# Fitting a minibinder to a sulfur carrier protein

How do you grip a surface where oily side chains lie right beside charged ones? A binder has to cover the first kind without stranding the second away from water or a partner. That is the problem at this site on the molybdopterin synthase sulfur carrier subunit from a Chloroflexota bacterium. All structures and binding effects here come from computation, not measurement.

The target: MRIKVRGFLTVREVLGGPKELTLEMNEATIAGLLRELSIQFGESFEKMFFDPESGVVNGQVAILVNGRHHSHLPDGLNTVLKDGDDVALFPPIAGG

The starting 92-residue binder: MTAEEARRYRLQERTFDAADENHRKLRRLIERARERGNERIGAILARLTGEGQRLVNRLLAAVKANDDAETRRVLGELRELKRELARVDAAS

Predicted starting complex, target first:
């Protein structure tokens, strides 16, 4: 299946600069997509999206699937993506 | 997708694009000010970067809350920031 990925702000730079890219994956959750992007784009992506101590997704990032914030999806980061889904990624915003 | 969800998605897309456009413009202007040693313009751009970051924080909170009115307010402020960046561009 083909997933459209769009990184915004500093995420766009970490993904190499294009406004969007297409990822070919057999089956993926949102979390699986983030791990694949860490593999392809390396430590810069990983440090941005994953907490180095816990290994879980950074609570300060925003991930939208077809315009819906991941916190509004019933399965959250375990949401299974479908062919043609549009995943928008935003860098962590300082919360505090 | 309902018609209401489609409208929200479109509004959000316009707002995200506006934020990204300002971010990219700021980066280009900051690089140019640095190359030219223009410390005064550099300081103005640092302030505008902070304003842009605050707008992005508000945008993401509004999206998480499904608050379309706040998203529209942020879009308006991002357009104002775009105009201010254009003035700084012309002055530098």

Two binder helices face the target's strand residues F8, A62, L64 and F90, which are flanked by loops and by the charged pair R12 and E13. Each mutant is built on the running best, initially the starting binder.

## 1. L60R

The binder's L60, on helix 2, rests against target A62, F90 and I93. Predicted binding outlook for L60R: likely negative.

Arginine keeps those contacts and adds hydrogen bonds to the target backbone at Q60, V61 and P91. These may not repay the cost of putting a charge in an oily patch.

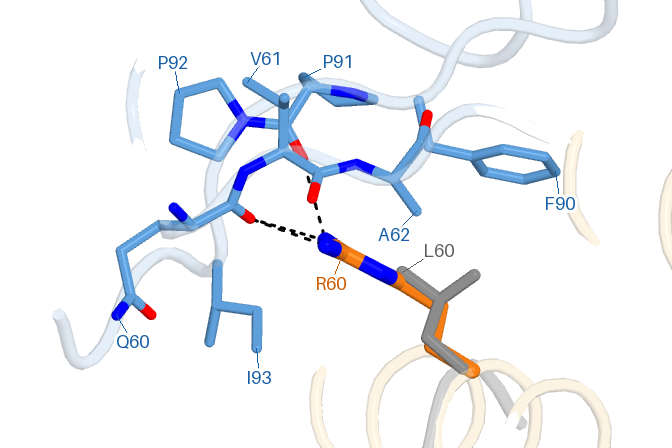
L60R near target A62, F90 and I93, with the old side chain gray, the new one orange and target residues blue. In every panel, a dashed line is a polar contact in that particular model; only those that persist from model to model count as bonds in the text.

## 2. L60V

The same leucine, spanning target A62, F90 and I93, becomes valine. Compared with the running best, the mutant shows a loss of predicted affinity.

Valine reaches only I93. It is hydrophobic, but probably too short to cover the patch.

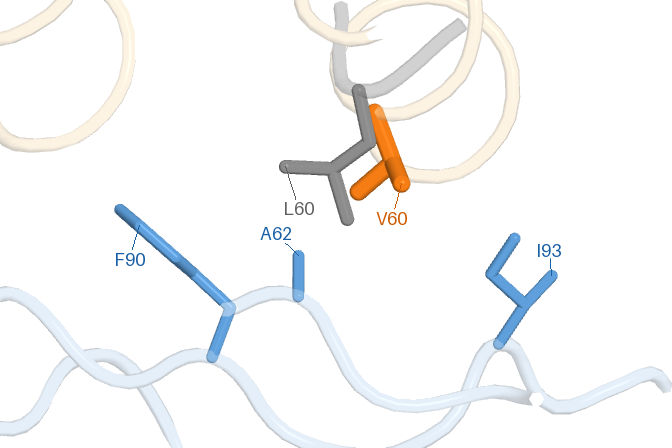
L60V beside target A62, F90 and I93.

## 3. M1L

The binder's first residue, in a loop, only grazes target N66. On this prediction, M1L would make binding weaker.

Leucine finds no lasting contact, while binder Y9 gains a hydrogen bond to target R6. The contacts don't explain the drop.

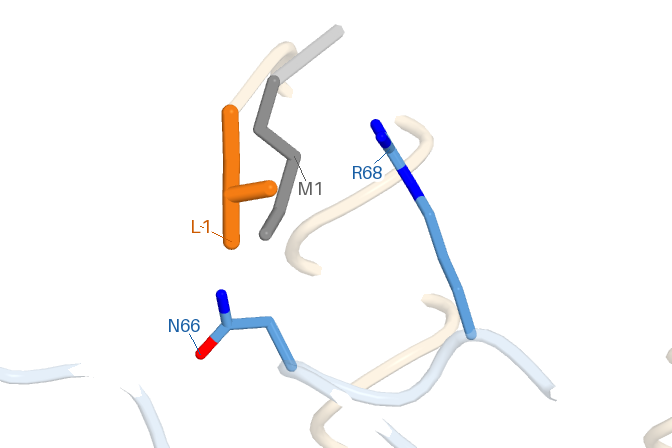
M1L with target N66 and R68.

## 4. R27I and L60V

Binder R27, on helix 1, lies against target E13 in a salt bridge, and L60 covers target A62, F90 and I93. The computed outlook for R27I with L60V is strongly negative.

Isoleucine hardly reaches E13, valine again holds only I93, and binder F16 loses target L64. The fall exceeds that of L60V alone, suggesting that the lost salt bridge adds to the damage.

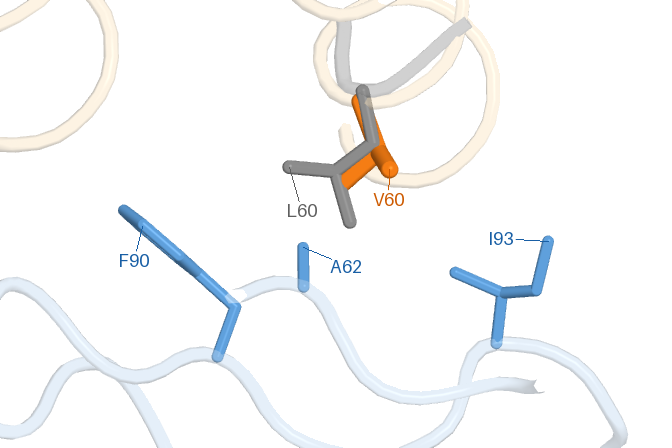
The L60V swap of this pair, with target A62, F90 and I93.

## 5. R24Q

On helix 1, binder R24 presses against target R12, bringing two positive charges together. Against the running best, the binder carrying R24Q gains predicted affinity.

Glutamine hydrogen-bonds to target E13. Trading a repulsion for a neutral polar partner plausibly explains the gain. R24Q is carried forward.

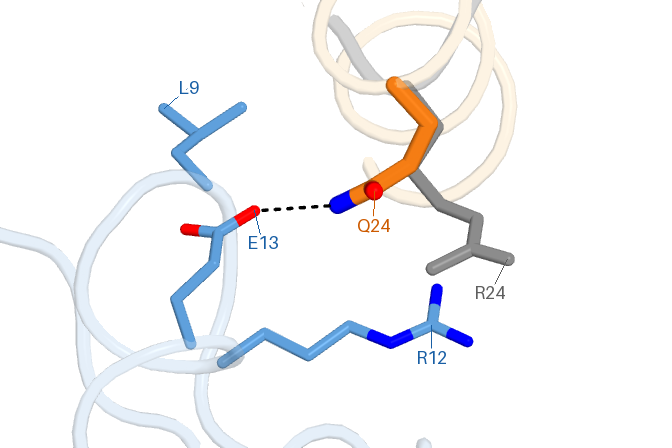
R24Q among target L9, R12 and E13.

## 6. N66K

The binder's N66, in a loop, just brushes target H72. In the model, N66K would make binding stronger.

The longer lysine settles against H72. Elsewhere, binder Q12 and N57 gain hydrogen bonds to the backbone of target G67 and A94, and Q24 meets target R12, though Y9 loses its bond to target D86. The benefit may be spread across the interface. N66K joins the running best.

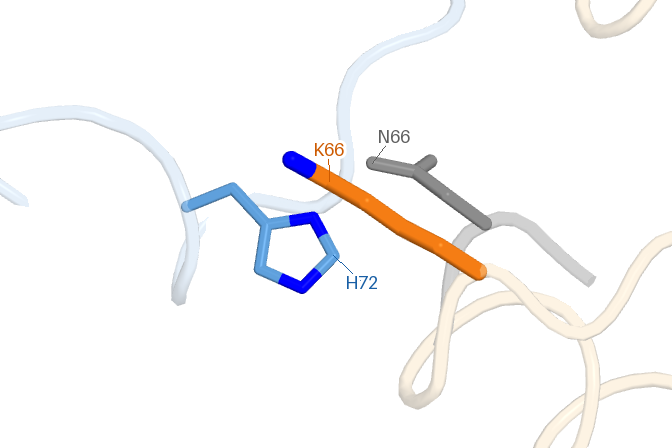
N66K next to target H72.

## 7. R27A

Binder R27, the salt-bridge partner of target E13, is cut back to alanine. Predicted binding outlook: likely negative.

Alanine has no stable contact, and binder Q24 also lets go of target R12 and E13. Arginine seems both to pair with the glutamate and to steady its neighbor.

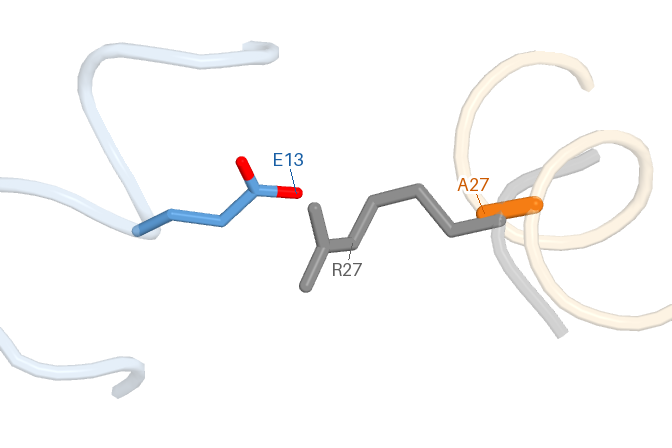
R27A with target E13.

## 8. Y9M and D20W

On helix 1, Y9 lies on target N66 and G67. Binder D20 touches target F8, hydrogen-bonds to the L9 backbone and forms a salt bridge with R12. Relative to the running best, Y9M with D20W shows a large loss of predicted affinity.

The model cannot place this binder with confidence. Bulky tryptophan cannot supply aspartate's charge, a plausible cause, but neither swap is tested alone.

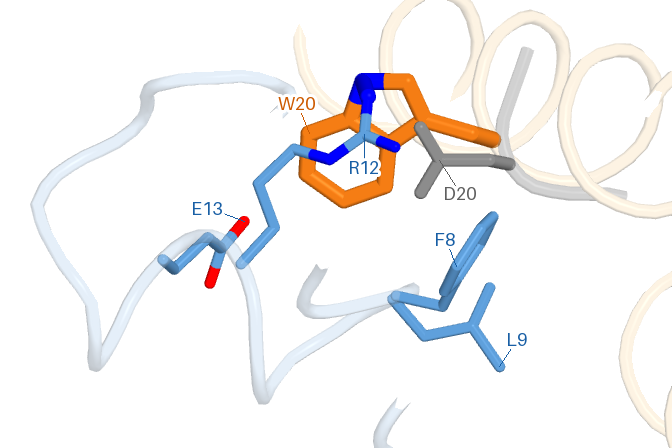
The D20W swap with target F8, L9, R12 and E13.

## 9. Y9H and K66L

Binder Y9 covers target N66 and G67, while binder K66 leans on target H72. On this prediction, Y9H with K66L would weaken binding.

Histidine only skims the loop, and binder Q12 loses its bond to target G67. Leucine still meets H72. A looser hold on the loop may be responsible, though losing lysine's charge could matter too.

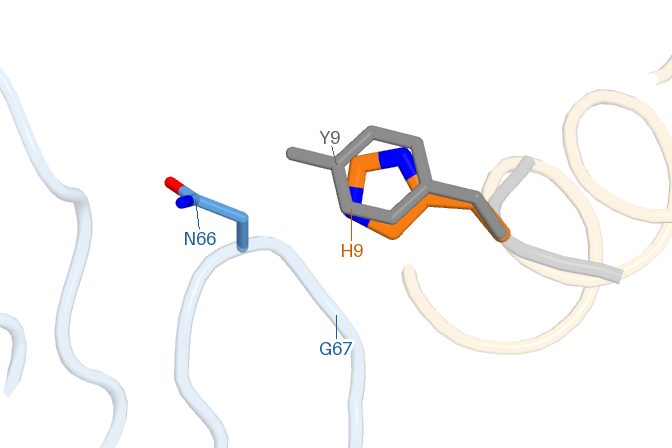
The Y9H swap beside target N66 and G67.

## 10. F16I

Binder F16, midway along helix 1, nestles among target F8, L64 and F90. The computed outlook for F16I is strongly negative.

Isoleucine keeps F8 and F90 but misses L64, which binder V63 now touches. The hydrogen bonds to target G67 and A94 also vanish. A broad aromatic ring apparently fills this spot as a smaller, branched side chain cannot.

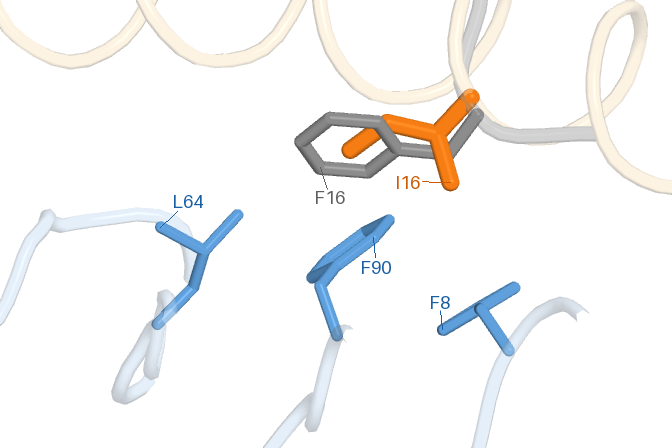
F16I among target F8, L64 and F90.

## 11. K64R

Binder K64, on helix 2, rests on target H69 and makes a backbone hydrogen bond to H72. Compared with the running best, K64R shows essentially no change in predicted affinity.

Arginine keeps both contacts, although binder N57 loses its bond to target A94. Either long, positive side chain seems to serve, and lysine stays.

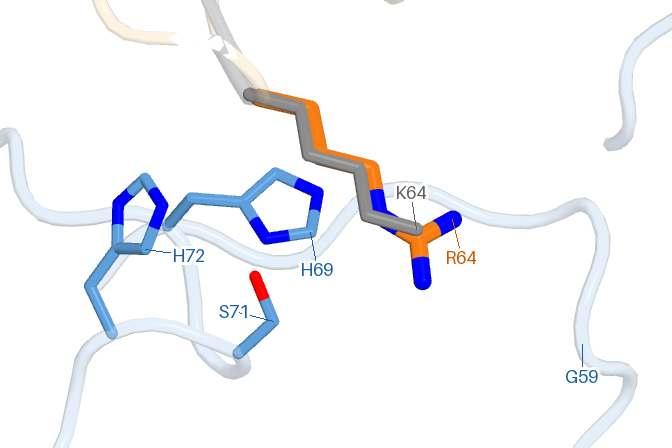
K64R near target H69, S71 and H72.

## 12. N57D

On helix 2, N57 touches target I93 and hydrogen-bonds to the A94 backbone. In the model, N57D would leave binding about the same.

Aspartate retains I93 and gives up the hydrogen bond, which therefore seems to be worth little. The swap is not kept.

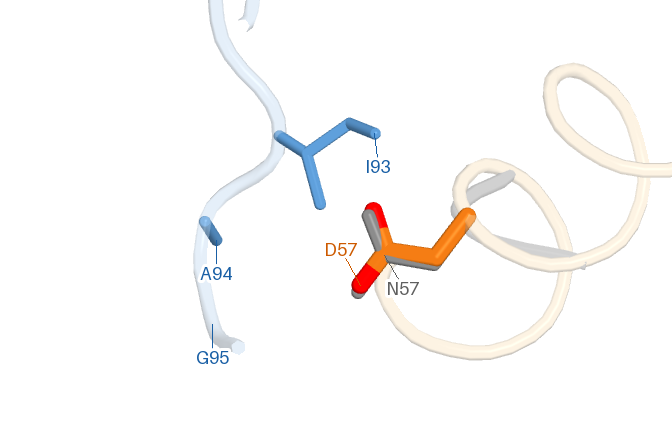
N57D alongside target I93, A94 and G95.

## 13. L60F

The binder's leucine over target A62, F90 and I93 now becomes phenylalanine. Predicted binding outlook: likely negative.

The ring touches all three, but binder Q12 loses target G67 and Q24 loses target R12. Extra bulk may nudge the binder out of position. With arginine and valine also falling short, this spot appears to select for both size and oiliness.

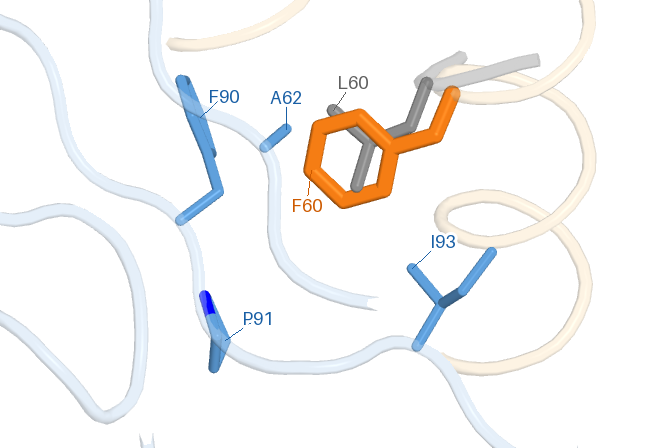
L60F against target A62, F90, P91 and I93.

## 14. Y9I and N57K

Binder Y9 sits on target N66 and G67, and N57 contacts target I93 and the A94 backbone. Against the running best, Y9I with N57K gains predicted affinity.

Isoleucine holds only G67, lysine holds only I93, and binder Q24 slips off target R12. These thinner contacts don't explain the gain, and neither swap can be credited alone. Both are carried forward.

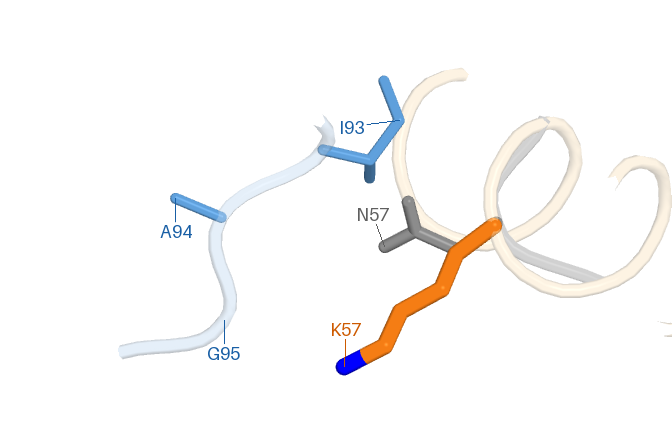
The N57K swap with target I93, A94 and G95.

## 15. E5W and H23M

On helix 1, E5 forms a salt bridge with target R68, while H23 touches target L9 and T10 and hydrogen-bonds to E13. On this prediction, E5W with H23M would make binding much weaker.

Tryptophan lies against R68 without pairing its charge, and methionine makes no lasting contact. Binder Q12 and Q24 lose their hydrogen bonds too. Stripping polar partners from both ends of the helix probably hurts, though each swap's share is unknown.

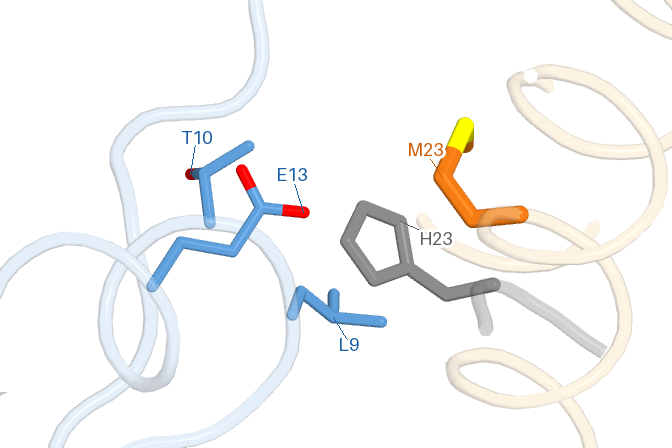
The H23M swap near target L9, T10 and E13.

## 16. F16Q and V56D

Binder F16 covers target F8, L64 and F90, and V56, on helix 2, meets target L9 and I93. The computed outlook for F16Q with V56D is strongly negative.

No reliable bound arrangement emerges. Both swaps put polar groups against oily surface, where they would likely shed water and get little in return.

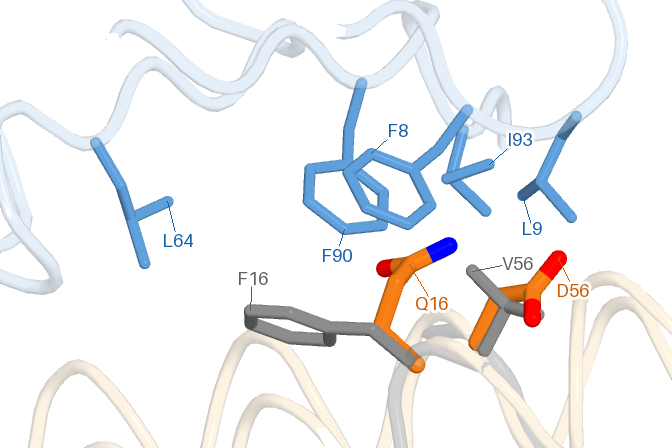
F16Q and V56D laid onto the earlier design's pose, with target F8, L9, L64, F90 and I93.

## What this target wants

The best design is mutant 14, carrying Y9I, R24Q, N57K and N66K. Its interface is modelled with confidence, and it is predicted to bind far better than the start.

Its sequence: MTAEEARRIRLQERTFDAADENHQKLRRLIERARERGNERIGAILARLTGEGQRLVKRLLAAVKAKDDAETRRVLGELRELKRELARVDAAS

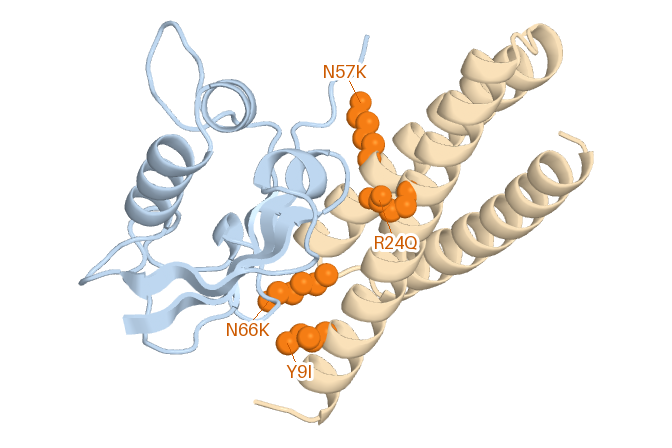
The final complex, with the target pale blue, the binder pale orange and the changed side chains as orange spheres.

The predictions favor a closely fitted hydrophobic center: an aromatic ring at binder position 16 over target F8, L64 and F90, and leucine at 60 over A62 and F90. Binder V56 covers target L9 and I93, though it is never varied alone.

Around that center, they favor matched polar partners. Target E13 takes the binder's positive R27 and neutral Q24. Binder D20, H23 and E5 meet target R12, E13 and R68 respectively, and look worth keeping on the evidence of paired swaps. Long side chains at binder 64 and 66 suit target H69 and H72, while position 57 seems tolerant.

The predictions argue against a positive charge at binder 24 beside target R12, against removing the salt bridges, and against shrinking, enlarging or adding charge to the hydrophobic center, even when the swap brings extra hydrogen bonds.